Q: The target is a DUF2325 domain-containing protein from Deferribacterales, possibly just one domain of it: MTVSIVGGLDRLEKDYINAGKTLGVKTKVILKKQTHIADILENSDAIVLLTSNIAHGVASKARNISKQKNVPLFQVHNCSVKSVGGTIEKCLKLFDSGECMGDCINCSQFAKNA

The starting binder is an antibody Fv, numbered sequentially along each chain: VH: EVKLLESGPGLVQPSQTLSLTCTVSGFSLNFFGVSWVRQPPGKGLEWIAAIFRNGDTSYNSALKSRLSINRDTSKSQVFLKMNSLQTEDTAIYFCTRNMSYSGFYYWGPGTMVTVSS VL: DIQMTQSPPSLSASLGDKVTITCQASQDIDEDIAWYQQKPGKAPRQLIRYNVPSSLGTPSRFSGSGSGRDFSFSISNVASEDIASYYCLQYEKGWTFGAGTKLEIK

Modelled complex:
Amino acid sequence: MTVSIVGGLDRLEKDYINAGKTLGVKTKVILKKQTHIADILENSDAIVLLTSNIAHGVASKARNISKQKNVPLFQVHNCSVKSVGGTIEKCLKLFDSGECMGDCINCSQFAKNA
Amino acid sequence: EVKLLESGPGLVQPSQTLSLTCTVSGFSLNFFGVSWVRQPPGKGLEWIAAIFRNGDTSYNSALKSRLSINRDTSKSQVFLKMNSLQTEDTAIYFCTRNMSYSGFYYWGPGTMVTVSS
Amino acid sequence: DIQMTQSPPSLSASLGDKVTITCQASQDIDEDIAWYQQKPGKAPRQLIRYNVPSSLGTPSRFSGSGSGRDFSFSISNVASEDIASYYCLQYEKGWTFGAGTKLEIK
Repeated sequence: MTVSIVGGLDRLEKDYINAGKTLGVKTKVILKKQTHIADILENSDAIVLLTSNIAHGVASKARNISKQKNVPLFQVHNCSVKSVGGTIEKCLKLFDSGECMGDCINCSQFAKNA
Repeated sequence: EVKLLESGPGLVQPSQTLSLTCTVSGFSLNFFGVSWVRQPPGKGLEWIAAIFRNGDTSYNSALKSRLSINRDTSKSQVFLKMNSLQTEDTAIYFCTRNMSYSGFYYWGPGTMVTVSS
Repeated sequence: DIQMTQSPPSLSASLGDKVTITCQASQDIDEDIAWYQQKPGKAPRQLIRYNVPSSLGTPSRFSGSGSGRDFSFSISNVASEDIASYYCLQYEKGWTFGAGTKLEIK
């Protein structure tokens, strides 16, 4: 399972990766200035969008890919490691039980026919 | 509750085509893929094919020329076909839920396929 | 294609022992490995993924470690319910199972 983290603080990149690791989740961190962001996000199992520290164009692209490719997207204002870790836990619960957590834009379709 | 259930013919003859169906519930094929894994009696596990949430397919290279995987997302079904069956294709066939290159957590109970004259 | 060489093919242990099963990948797979337990007539059960327990239901006596090409799976304090076959799975590039390890209790 791979979760893409879009935005956040450059100095926390390794901490975001470690938070995912603790939960058995591989993470890819997309801070900014990345030419193939669409390919990375389309191949993710979920997207965590950190809204407090992200360029508008990158945020819009992530939301569009989530809608067009049916990738779950969690919007999180707080870019702390604790907040990212908690959101990765929500991704795991979504994938295990199909429970839609309130921060997820495209989660209701996972539990179709549940 | 995530569930997968395999169905198939049980007994088939050599040279025939195997057709298996995986029926899923508790998740949408628009968001998750399905893989097929087989296990010959007394032997190990072998991944054979996947269909991803975007409809892309992947096949075990040794079997690729004989395999076809398709789906009907509206019926929550994934279909596996294997041509030119041999007795060595005798196995339990499992379907399992996958994401893009992740381990397999949810499995069906498997269906036995015997290839015999 | 990535090959997974799993050793040993079989183990015999006493209750309370610690056992270790290894898998070697033919190329670097980072930590993209999972470990499965399979009892006769049952589907495989994932115990460890990405070197951590797959769920809260995974007993703490099961562990996995390694990175790159060399990986280990350990069972501490082996119990009678641990009689099963064990498999590694790489998922870095496609999916490849190891050949398996059969655990028996003396």

How does it sit?

A: These structures and binding effects are model predictions, and experiments might disagree. VH Phe31, Phe32 and Met99 cover a largely hydrophobic surface that includes target Met1, Phe95 and Phe110. VH Arg53 and Arg97 and VL Arg49 hydrogen-bond to the target's backbone. VL Tyr50 lies against target Lys21 and Gly24 to Lys26, while acidic VL residues pair with both lysines.

Q: Is the variant with glutamate in place of VH Arg53 a poorer binder than the starting design?

A: Yes, it is predicted to be far poorer. This CDR-H2 arginine donates hydrogen bonds to the backbone of target Glu42 and Ser44. Glutamate cannot, and would bring negative charge toward an acidic stretch, which may explain why no reliable complex emerges.

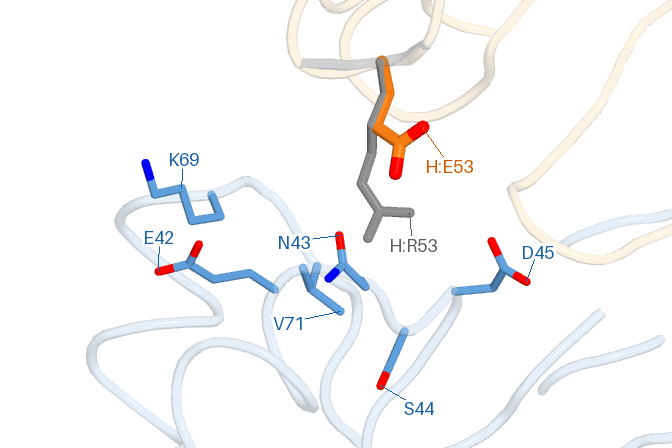
Glutamate (orange) in place of VH Arg53 (gray), overlaid on the earlier pose, with target residues including Glu42 and Ser44 in blue. Each close-up shows one of several predicted models, with close polar atoms joined by dashes; the text follows the consensus of the predictions, so the two can differ.

Q: If we put leucine in place of VH Phe31, do we lose affinity?

A: No, predicted affinity is about the same. The CDR-H1 ring touches target Asn70, Gln109 and Phe110, and leucine keeps only Phe110, suggesting that this hydrophobic contact matters most. Phenylalanine stays.

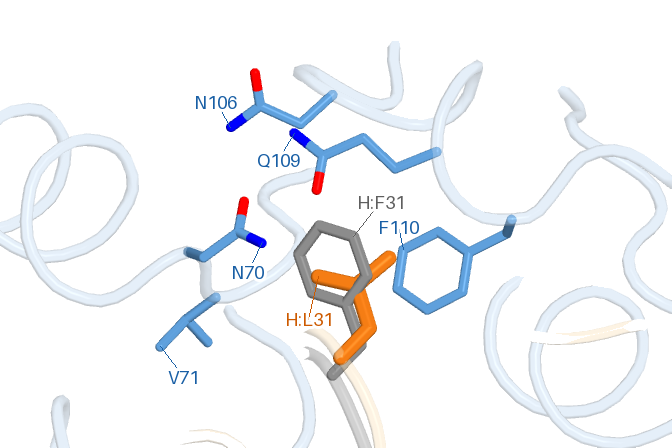
Leucine in place of VH Phe31, with target Asn70, Gln109 and Phe110.

Q: Threonine in place of VH Met99: keep or toss, binding-wise?

A: Toss; modelled binding worsens greatly. Methionine reaches from CDR-H3 to target Met1, Asp45 and Phe95. Short, polar threonine probably cannot fill that space, and the variant's placement becomes uncertain.

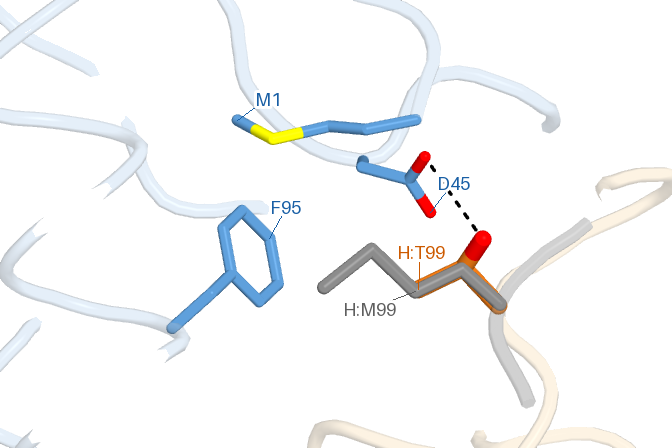
Threonine in place of VH Met99, with target Met1, Asp45 and Phe95.

Q: Tell me whether proline in place of VH Met99, with glycine in place of VL Asn51, gains or loses affinity.

A: It loses a great deal of predicted affinity, and no dependable pose remains. Proline also lacks methionine's reach and may distort the loop. Asn51 in CDR-L2 only grazes target Lys21, so losing methionine is the likelier cause, though the pair leaves that open.

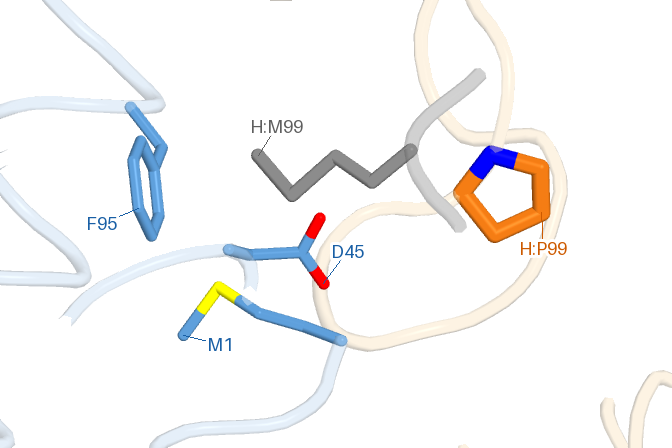
Proline in place of VH Met99, overlaid on the earlier pose, with target Met1, Asp45 and Phe95.

Q: Consider isoleucine in place of VL Tyr50 and aspartate in place of VL Glu92. Do they raise, lower or preserve binding?

A: They lower predicted binding sharply, leaving the docking unsettled. Isoleucine lacks the broad ring that spans target Lys21 and Gly24 to Lys26. The shorter aspartate may stretch the CDR-L3 salt bridge to Lys26. Either could be responsible.

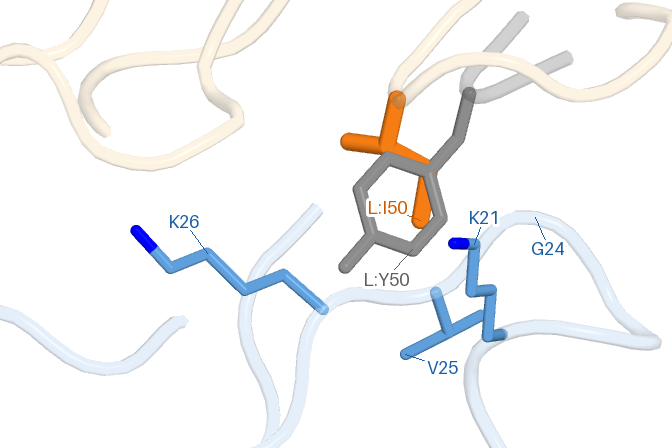
Isoleucine in place of VL Tyr50, with target Lys21, Gly24, Val25 and Lys26.

Q: Is the variant with glutamine in place of VH Ser100 a poorer binder than the best design so far?

A: No, it is computed to be about equivalent. This CDR-H3 position keeps its backbone hydrogen bond to target Asp45, and glutamine adds a bond to Asn43. VH Arg53 and Tyr101 also gain contacts, yet none of this yields a clear benefit, so the starting design stands.

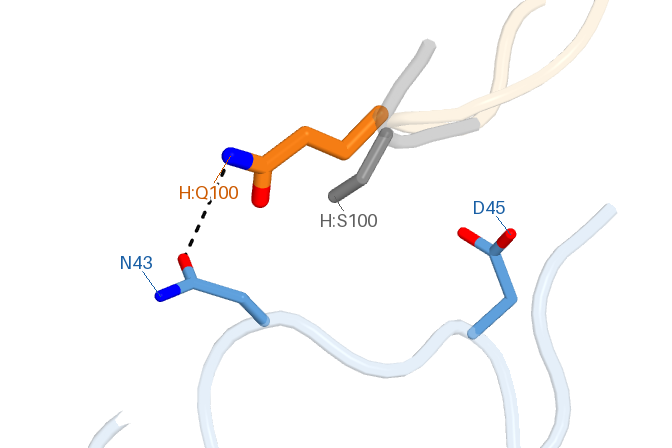
Glutamine in place of VH Ser100, with target Asn43 and Asp45.

Q: If we put asparagine in place of both VH Tyr101 and VL Asp32, do we lose affinity?

A: No, modelled affinity holds roughly level. Tyr101 only brushes target Met1, whereas asparagine bonds to the backbone of Met1 and Asn43. Meanwhile VL Asp32's salt bridge to target Lys26 disappears, as does VH Ser100's bond to Asp45. Gains and losses may cancel, and neither substitution is kept.

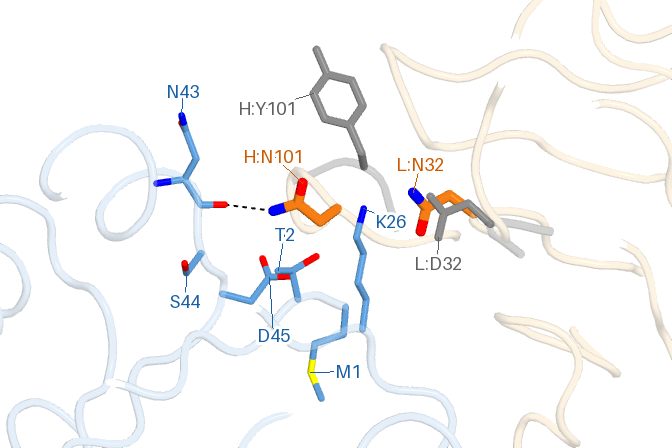
Asparagine in place of VH Tyr101 and VL Asp32, with target Met1, Lys26 and Asn43.

Q: Asparagine in place of VH Ser100: keep or toss?

A: Keep; predicted binding improves, making this the best design so far. The bond to target Asp45 remains, and asparagine adds hydrogen bonds to the backbone of Asn43 and Ser44. Its amide seems to sit at a better distance from that backbone than the longer glutamine's.

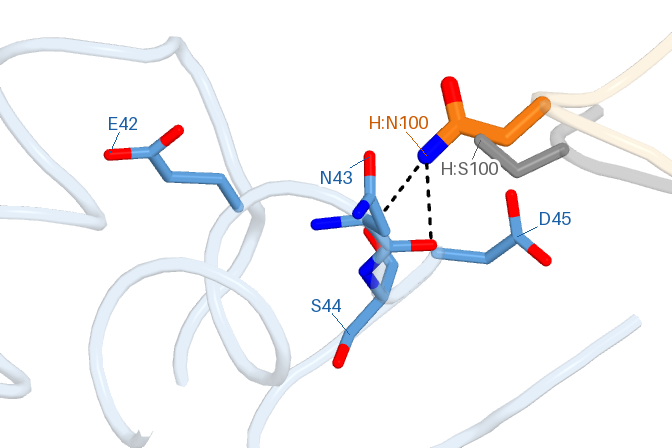
Asparagine in place of VH Ser100, with target Asn43, Ser44 and Asp45.

Q: Tell me whether aspartate in place of VH Phe31, with glutamine in place of VL Arg49, gains or loses affinity.

A: It is predicted to lose heavily, with no trustworthy pose. Unlike leucine, aspartate offers target Phe110 no hydrophobic surface. Glutamine may also fall short of the backbone of target Leu23 and Gly24, which the framework arginine bonds to. The two effects cannot be separated.

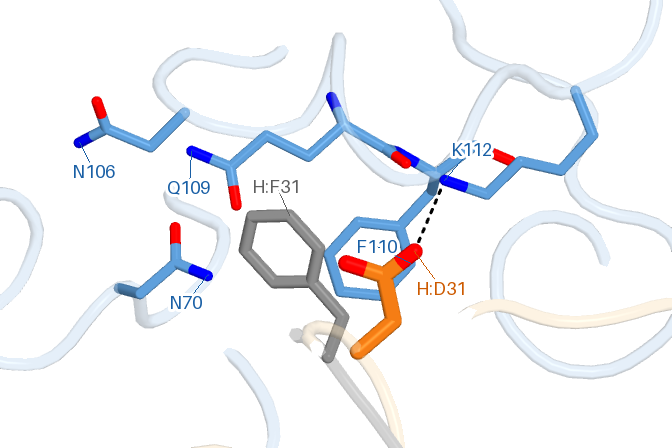
Aspartate in place of VH Phe31, with target Asn70, Gln109 and Phe110.

Q: Consider glutamate in place of VH Gly26, serine in place of VH Tyr101 and lysine in place of VH Tyr105. Do they raise, lower or preserve binding?

A: They raise computed binding, and all three carry forward. In CDR-H3, Ser101 replaces a glancing contact with hydrogen bonds to target Met1, Thr2 and Asp45. Lys105 forms a salt bridge with target Asp96, where tyrosine had no lasting contact. CDR-H1 position 26 stays peripheral, and VH Arg53 and Asn100 gain contacts. No single substitution can claim the credit.

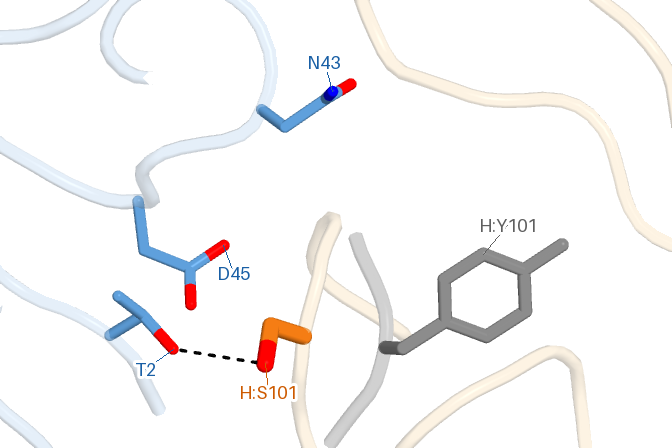
Serine in place of VH Tyr101, with target Thr2, Asn43 and Asp45.

Q: Is the variant with aspartate in place of VH Asn100 a poorer binder than the best design so far?

A: Yes, it is modelled as poorer, so asparagine stays. Aspartate gives up the bonds to the backbone of target Glu42 and Ser44 and settles against Met1, Asp45 and Phe95. VH Arg53 loses contacts too. Repulsion from Asp45 and loss of the amide donor probably outweigh the new contacts.

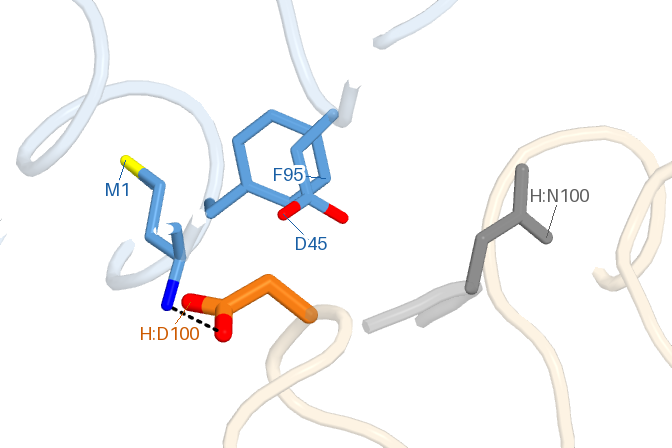
Aspartate in place of VH Asn100, with the earlier binder overlaid on the new pose, beside target Met1, Asp45 and Phe95.

Q: If we put leucine in place of VH Phe32, do we lose affinity?

A: No, we gain predicted affinity, and leucine is kept. In the preceding design the ring touches only target Phe95, while leucine meets both Phe95 and Phe110. VH Ser28 gains a backbone bond to Phe110, and VH Arg53 rearranges its contacts. The smaller side chain may let CDR-H1 seat better.

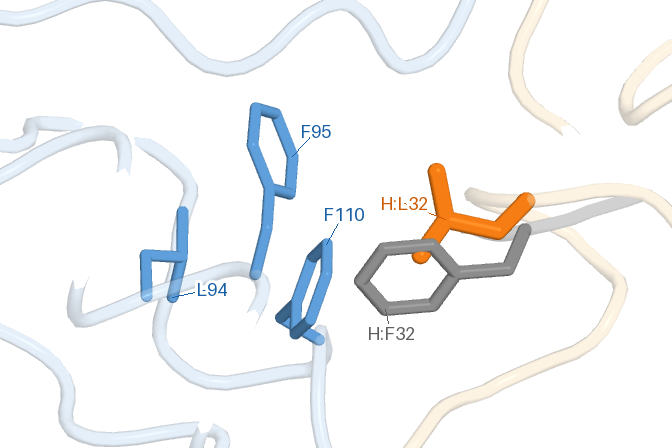
Leucine in place of VH Phe32, with target Leu94, Phe95 and Phe110.

Q: Arginine in place of VL Tyr91: keep or toss?

A: Toss; computed binding is far worse. The CDR-L3 tyrosine only skims target Met1 and arginine finds no steady partner, so direct contacts explain little. VH Ser28, VH Ser101 and VL Asp30 each lose a bond to the target, hinting that tyrosine supports the surrounding loops.

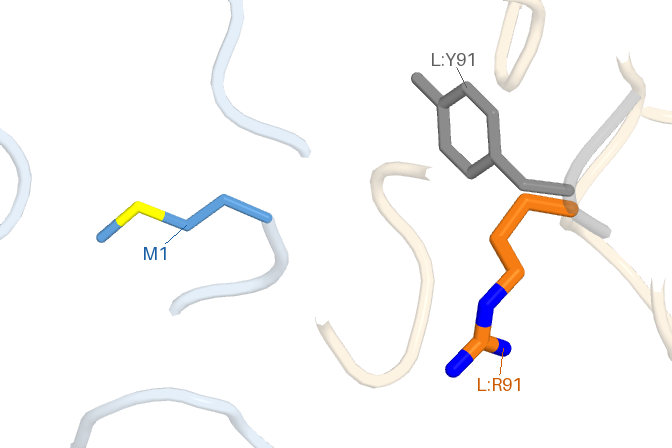
Arginine in place of VL Tyr91, with target Met1.

Q: Tell me whether glycine in place of VH Glu26, with methionine in place of VL Glu31, gains or loses affinity.

A: It gains predicted affinity, and both carry forward. The restored glycine, like glutamate, only grazes the region around target Phe110. Methionine in CDR-L1 gives up a salt bridge to target Lys21, and VH Arg97 loses its packing against Phe95. These contacts do not explain the gain.

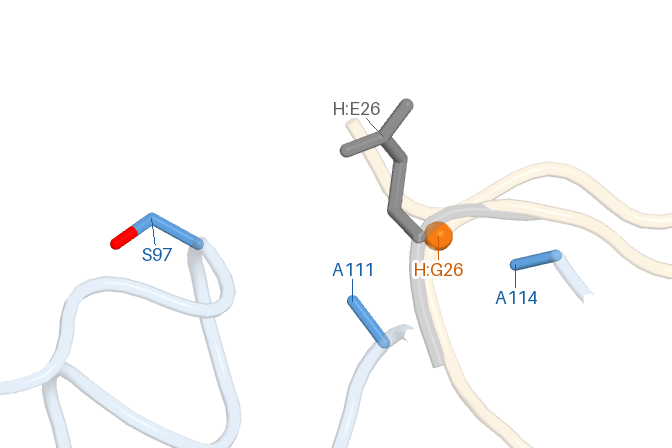
Glycine in place of VH Glu26, with target Ser97, Ala111 and Ala114.

Q: Consider phenylalanine in place of VH Leu32 and glycine in place of VL Asp32. Do they raise, lower or preserve binding?

A: They lower modelled binding, so neither is kept. Phenylalanine still touches target Phe95 and Phe110, but neighboring VH Phe27 and Ser28 lose their hold on Phe110, consistent with the earlier preference for leucine. Glycine also removes a salt bridge to target Lys26, so both may contribute.

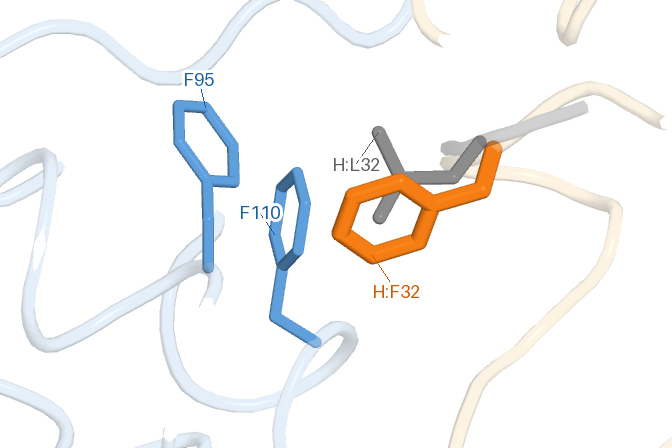
Phenylalanine in place of VH Leu32, with target Phe95 and Phe110.

Q: Which design is best overall?

A: The one carrying VH Leu32, Asn100, Ser101 and Lys105 with VL Met31. It is predicted to bind far better than the start, in a confidently modelled complex.

Its sequence is: VH: EVKLLESGPGLVQPSQTLSLTCTVSGFSLNFLGVSWVRQPPGKGLEWIAAIFRNGDTSYNSALKSRLSINRDTSKSQVFLKMNSLQTEDTAIYFCTRNMNSSGFKYWGPGTMVTVSS VL: DIQMTQSPPSLSASLGDKVTITCQASQDIDMDIAWYQQKPGKAPRQLIRYNVPSSLGTPSRFSGSGSGRDFSFSISNVASEDIASYYCLQYEKGWTFGAGTKLEIK

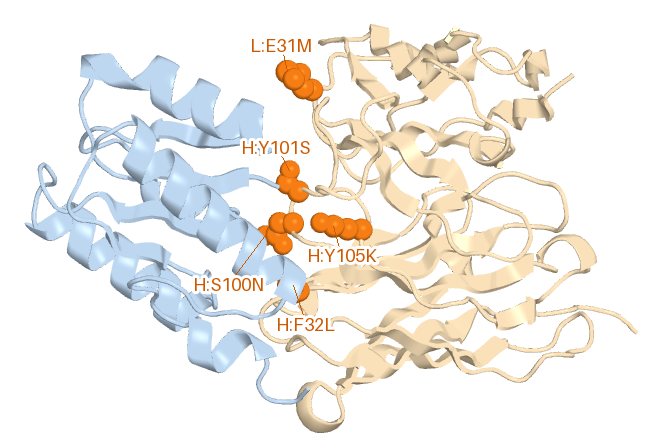
The whole final complex, with the target pale blue, the binder pale orange and side chains that differ from the start as orange spheres.

Q: What does this target want from a binder?

A: The predictions favor hydrophobic cover for target Met1, Phe95 and Phe110: long, flexible methionine at VH 99, leucine at VH 32, and phenylalanine or leucine at VH 31. Along target Glu42 to Asp45 they favor hydrogen-bond donors, namely arginine at VH 53 and asparagine at VH 100, although asparagine's side-chain bonds do not persist in the final model. VH Ser101 near target Thr2 and VH Lys105 opposite Asp96 suit their surroundings but are supported only as part of a group.

In VL, the favored design keeps Arg49 and Tyr50 against the stretch around target Gly24, and Asp30, Asp32 and Glu92 around Lys26, though none is tested alone. The salt bridge to target Lys21 appears dispensable. The predictions argue against acids at VH 53 or 100, short side chains at VH 99, and arginine in place of VL Tyr91, even though that tyrosine hardly meets the target.